Shaping a nanobody against cytidine deaminase

The target is cytidine deaminase from the Terrabacteria group: MTNLEHALLARKRAYAPYSKFLVGASIELKDGTHIYGANIENGSYGLSNCAERSALFSLLSQGYNKEDIISITIVGDTKNPISPCGACRQVMYELVPKNAKIYLSNLNGETKELTTSELLPYGFDLDEDSL

The starting nanobody, numbered sequentially along its chain, is: QVQLVETGGGLVQPGGSLRLSCAASGFFFDFVYMGWARQVPGKGLEWVSYISDEDETKYQSSVKGRFTISRDNAKSTVYLQMNSLKPEDTAVYYCARIKYTDGYSPDDLEWVYWGQGTQVTVSS

All structures here, and all verdicts on whether a swap helps, harms or preserves binding, are computed rather than measured.

After Gly26Asp and Asp102Ala, does the binder bind the target more or less avidly? Less avidly, the prediction suggests. In the starting design, Gly26 in CDR1 grazes the target's Asn108, and Asp102 in CDR3 rests on the target's Pro17. The variant cannot be placed reliably, and neither swap can be blamed alone. The starting design remains the template, the best design so far.

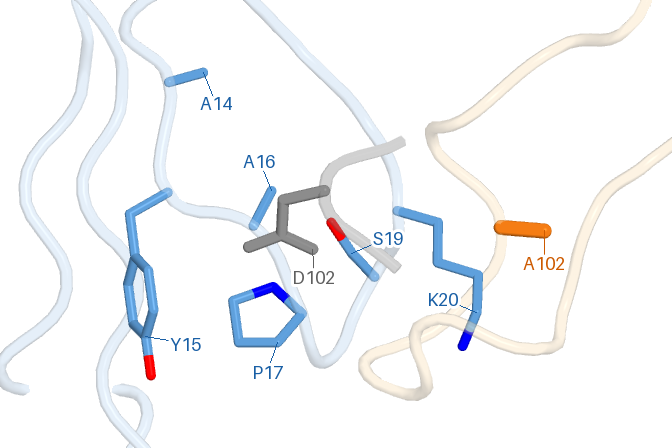
Asp102Ala is laid onto the earlier pose, with the old side chain gray, the new one orange and target residues, including Pro17 and Lys20, blue. Throughout, dashed lines are the polar contacts of just the one model drawn; the text goes by what most predictions agree on, which may be fewer bonds.

Do Lys99Arg, Thr101Ile and Ser105Gly compromise binding relative to the template? No, predicted binding improves greatly. Lys99 lay against the target's Asp77, and Arg99 reaches both Asp77 and Lys79. Ile101 trades a light touch on the target's Leu22 for ones on Ser19 and Phe21, while position 105 now skims the target's Tyr18.

The binder also shifts, gaining a backbone hydrogen bond from Phe31 to target Arg11 and settling Asp102 on target Phe21 and Tyr104 on target Tyr45. Arginine's broad, positive tip may suit the acidic Asp77, though this step does not isolate it. All three swaps enter the template.

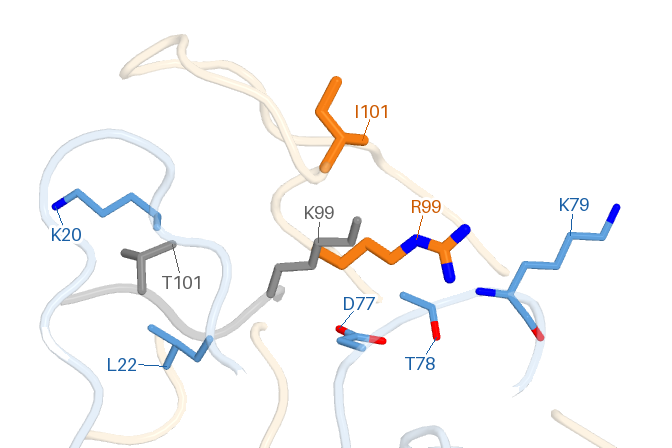
Lys99Arg and Thr101Ile are shown with target Lys20, Leu22, Asp77, Thr78 and Lys79.

Suppose Arg99His and Tyr104Val are introduced: what happens to binding? It is predicted to weaken sharply. The template's Arg99 meets target Asp77 and Lys79, and its Tyr104 meets target Tyr45, but the variant finds no dependable placement. Histidine, shorter and mostly uncharged, may be a poor stand-in beside Asp77.

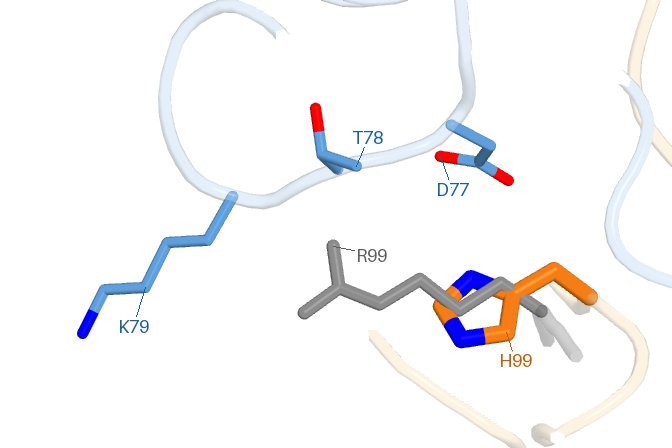
Arg99His is shown beside target Asp77, Thr78 and Lys79.

Is binding lower or higher after Ile98Leu? Higher, as modelled. Either side chain only brushes the target's Asp77. Elsewhere, Pro106 gains contact with target Lys20 while Tyr104 leaves target Tyr45, so the differently branched leucine may act by adjusting how CDR3 sits. Leu98 joins the template.

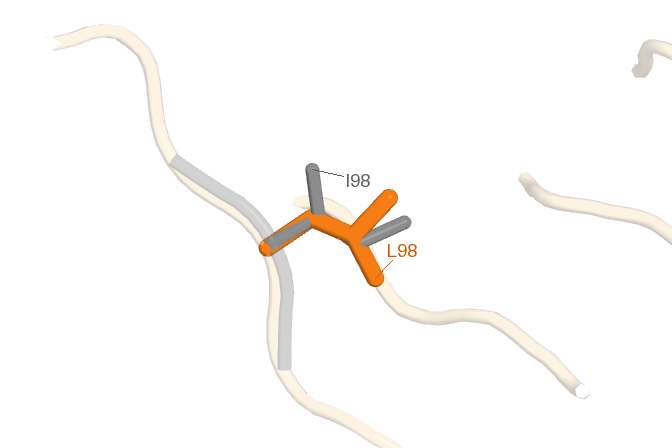
The binder's Ile98Leu swap is shown close up.

After Phe28Leu, Glu54Asp and Arg99Lys, does the binder hold on more or less avidly? Far less avidly, by prediction. Phe28 in CDR1 nestles among the target's Leu4, Leu8, Leu107 and Gly109, its backbone hydrogen-bonded to that of Leu107. Glu54 in CDR2 grazes target Lys12, and Arg99 now spans target Asp77, Thr78 and Lys79. No trustworthy pose emerges for the variant. A smaller side chain in the greasy patch and the loss of arginine are both plausible causes.

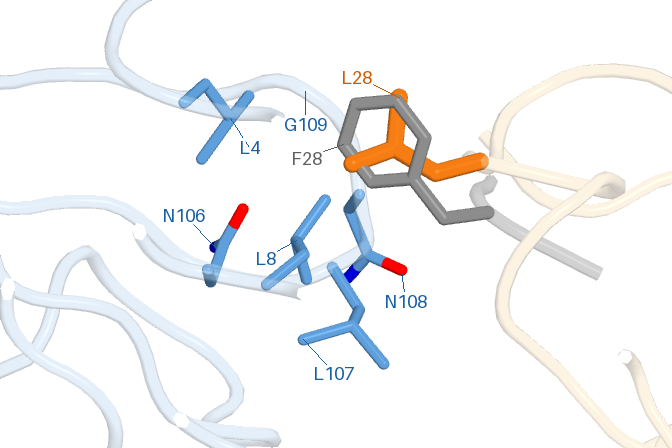
Phe28Leu is shown among target residues including Leu4, Leu8, Leu107 and Gly109.

Do Arg99Asn, Asp102Tyr and Tyr113Leu compromise binding? Yes, severely, in the prediction. They alter Arg99 at the target's Asp77 loop, Asp102 at its Phe21, and Tyr113, which hydrogen-bonds to its Asn108. Asparagine lacks arginine's reach and charge, and leucine's side chain cannot hydrogen-bond, but the variant's placement is too uncertain to show what matters most.

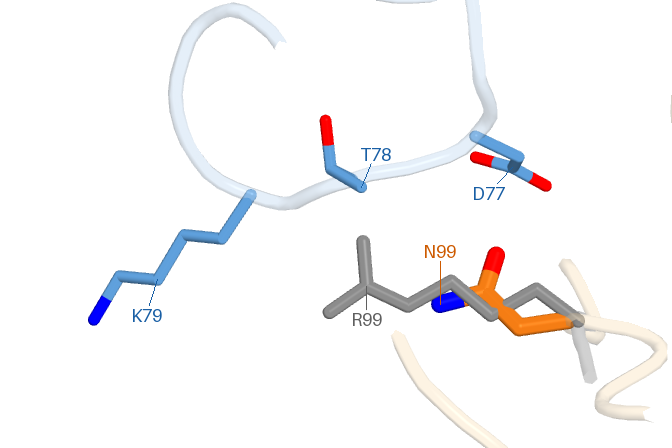
Arg99Asn is laid onto the earlier pose beside target Asp77, Thr78 and Lys79.

Suppose the binder takes Leu98Ile, Tyr100Leu and Ile101Thr: how does it fare? Its binding is expected to fall a long way. Position 98 still brushes target Asp77, position 100 still leans on target Lys20, and position 101 moves its faint contact from target Phe21 to Ser19. The losses lie elsewhere, as Arg99 leaves target Thr78 and Lys79 and Pro106 leaves Lys20, which suggests a less snug CDR3.

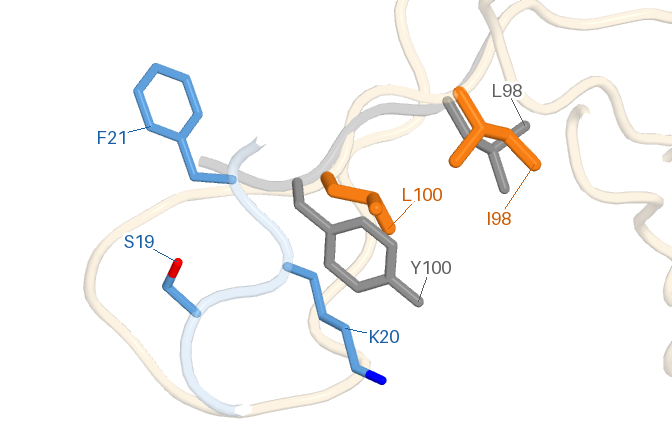
Tyr100Leu and Leu98Ile are shown with target Ser19, Lys20 and Phe21.

Is binding lower or higher after Tyr100Leu alone? Much lower, as computed. Leucine keeps tyrosine's contact with target Lys20, yet Arg99 again loses target Thr78 and Lys79. This swap is therefore enough for a large drop without its two earlier companions. The broad ring may brace the loop in a way leucine cannot.

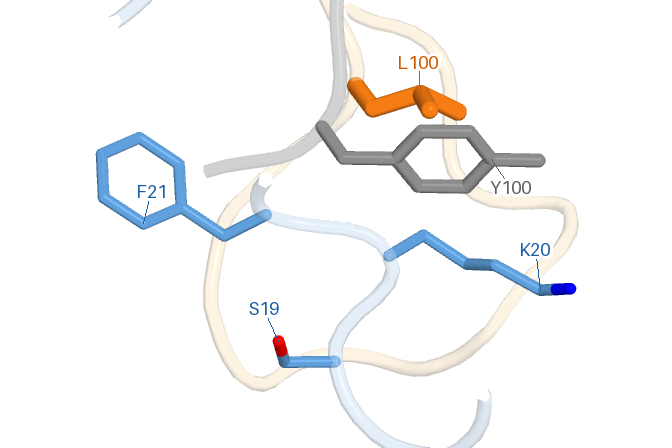
Tyr100Leu is shown beside target Ser19, Lys20 and Phe21.

After Phe27Leu, Arg99Ser and Tyr104Phe, is binding more or less avid? Much less avid, the prediction indicates. Ser99 hydrogen-bonds to the side chain and backbone of target Asp77, but gives up arginine's spread over Thr78 and Lys79. Position 27 still skims target Leu107 and Asn108, position 104 loses its light touch on target Tyr18 and Ser19, and the binder's Val2 gains contact with Asn108. The new hydrogen bonds apparently do not repay what is lost.

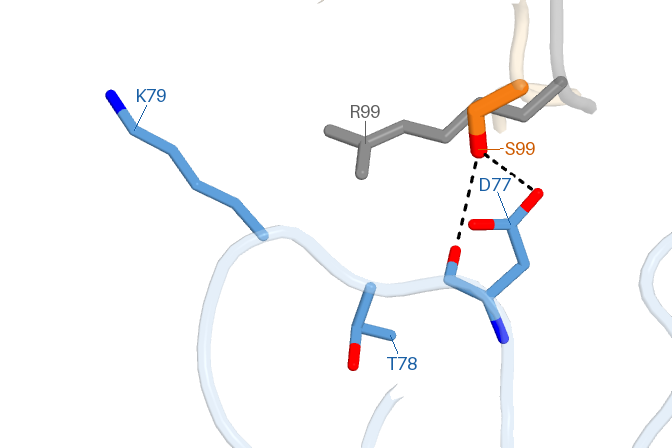
Arg99Ser is shown with target Asp77, Thr78 and Lys79.

Does Ile101Trp compromise binding relative to the template? Yes, modelled binding declines. Despite its size, tryptophan only grazes target Phe21, as isoleucine does, while Arg99 loses target Thr78 and Pro106 loses target Lys20. The added bulk seems to disturb the loop without finding a surface of its own.

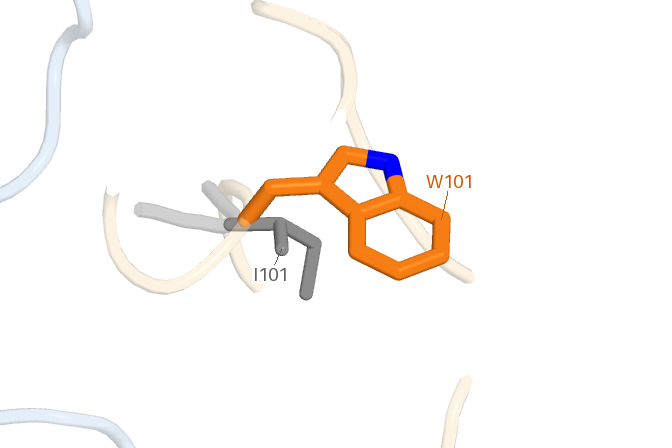
The binder's Ile101Trp swap is shown close up.

Suppose Tyr100Pro and Gly105Asp are introduced: what becomes of binding? It is predicted to weaken greatly. Pro100 stays on target Lys20, but Asp105 loses glycine's slight contact with target Tyr18 and Ser19. Arg99 and Gly103 gain hydrogen bonds to the target's backbone, at Asp77 and Tyr18 respectively, yet Arg99 leaves target Thr78 and Lys79, and Asp102 leaves target Phe21. Both swaps restrict the backbone and may reshape CDR3.

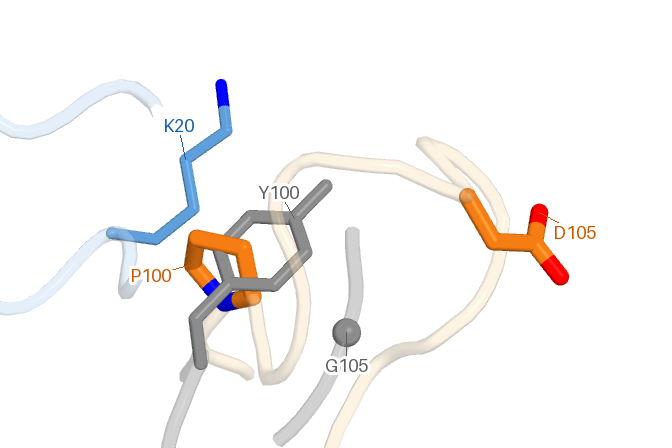
Tyr100Pro and Gly105Asp are shown near target Lys20, with the old binder laid onto the new pose.

Is binding lower or higher after Phe31Tyr, Tyr100Pro and Asp102Pro? Lower, by prediction. Tyr31 keeps the target's Leu8 and Lys12 but lacks the backbone hydrogen bond to its Arg11. The prolines preserve the contacts with target Lys20 and Phe21. The missing bond or a stiffer loop could be responsible.

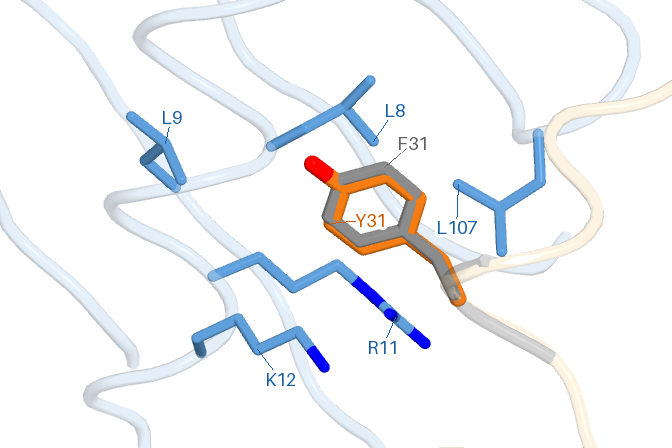
Phe31Tyr is shown with target Leu8, Leu9, Arg11, Lys12 and Leu107.

After Glu54Tyr and Tyr100Asp, does the binder bind more or less avidly? Far less avidly, as modelled. In the template, Glu54 just reaches target Lys12 and Tyr100 lies against target Lys20, whereas the variant has no convincing placement. An acid beside a lysine might look attractive, but it probably cannot replace the ring's surface, though Glu54Tyr may share the blame.

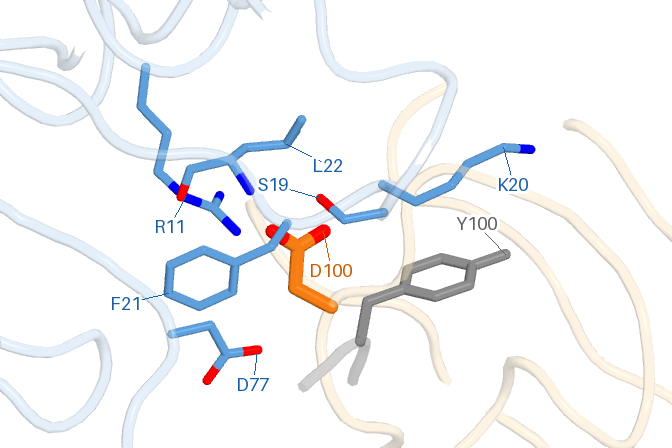
Tyr100Asp is laid onto the earlier pose near target residues including Lys20, Phe21 and Leu22.

Do Gly26Gln and Tyr104Gly compromise binding? No, they are a predicted improvement. Before and after, position 26 only skims target Asn108, and position 104 only skims target Tyr18 and Ser19, so the contacts do not explain the gain. Both swaps pass into the template.

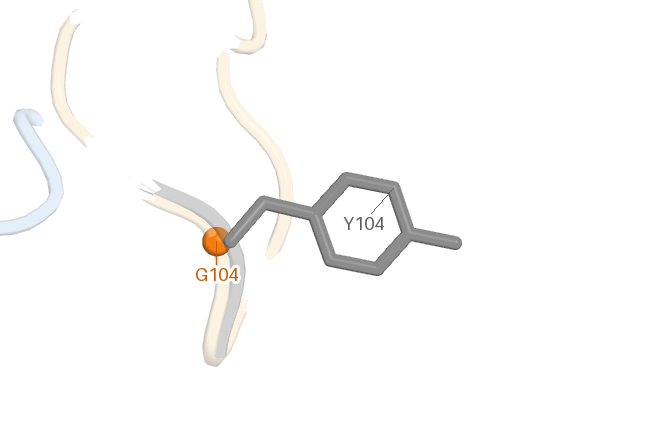
The binder's Tyr104Gly swap is shown close up.

Suppose Phe31Leu is introduced: what happens to binding? Little change is predicted. Leucine keeps target Leu8 and picks up target Leu107, while giving up target Lys12 and the backbone hydrogen bond to target Arg11. The trade appears even, and the template keeps Phe31.

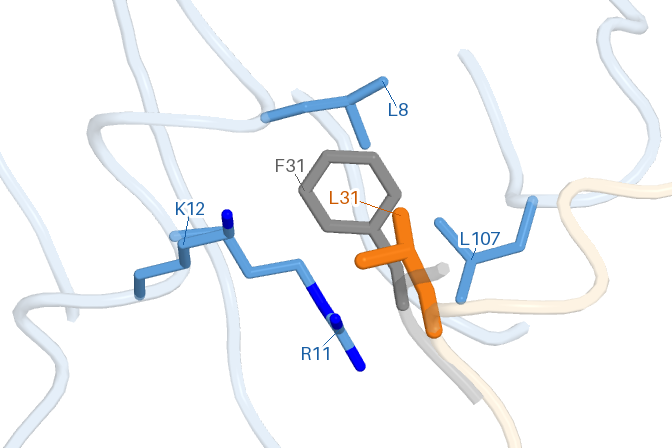
Phe31Leu is shown with target Leu8, Arg11, Lys12 and Leu107.

Is binding lower or higher after Arg99Glu and Tyr113Leu? Far lower, as computed. Arg99 rests on target Asp77 in this template, but Glu99, perhaps repelled by that acid, forms a salt bridge with target Arg11 instead. Leu113 loses tyrosine's hydrogen bond to target Asn108. The binder shifts, with Phe31 leaving target Lys12 for Glu5 and Leu9, and Ile101 meeting target Lys20. The hydrogen bonds from Phe28 to target Leu107 and from Arg97 to Asn108 also vanish, so the new contacts seem to come at the cost of established ones.

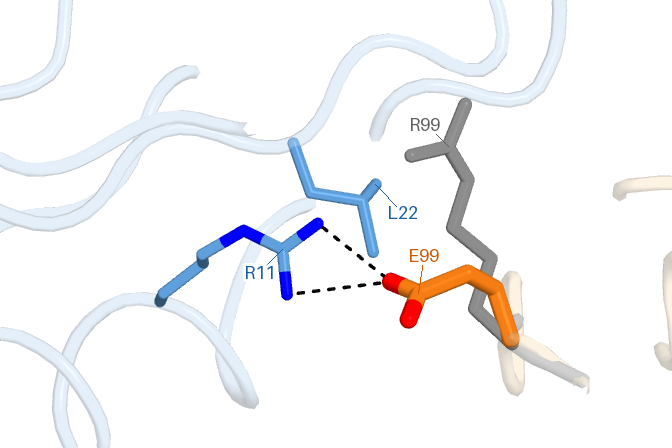
Arg99Glu is shown with target Arg11 and Leu22, with the old binder laid onto the new pose.

The best design overall carries Gly26Gln, Ile98Leu, Lys99Arg, Thr101Ile, Tyr104Gly and Ser105Gly. It has a confidently modelled interface and is predicted to bind far better than the start. Its sequence is: QVQLVETGGGLVQPGGSLRLSCAASQFFFDFVYMGWARQVPGKGLEWVSYISDEDETKYQSSVKGRFTISRDNAKSTVYLQMNSLKPEDTAVYYCARLRYIDGGGPDDLEWVYWGQGTQVTVSS

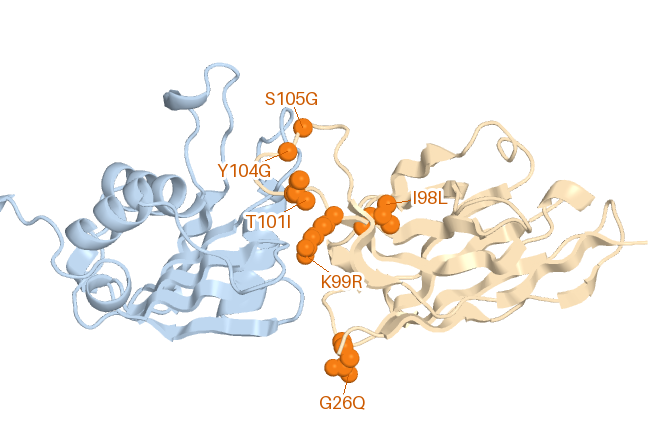
The whole final complex is shown with the target pale blue, the binder pale orange and side chains that differ from the start as orange spheres.

Against this target, the predictions favor hydrophobic side chains in CDR1. Phe28 covers the target's Leu4, Leu8 and Leu107, and position 31 accepts phenylalanine or leucine against target Leu8. In CDR3 they favor positive charge at the target's Asp77, where Arg97 forms a salt bridge and Arg99 lies alongside. Tyr100 and Pro106 rest on target Lys20, Asp102 meets target Phe21, and Arg97 and Tyr113 hydrogen-bond to target Asn108. Leucine is preferred to isoleucine at 98, despite making little contact.

The predictions argue against leucine at 100 and tryptophan at 101, each harmful alone. They also discourage replacing Arg99, Phe28 or Tyr113, or putting proline or aspartate at 100, although those swaps appear only in combinations. Above all, they favor keeping the binder's Arg99 and Tyr100 seated together on the target's Asp77 and Lys20 loops.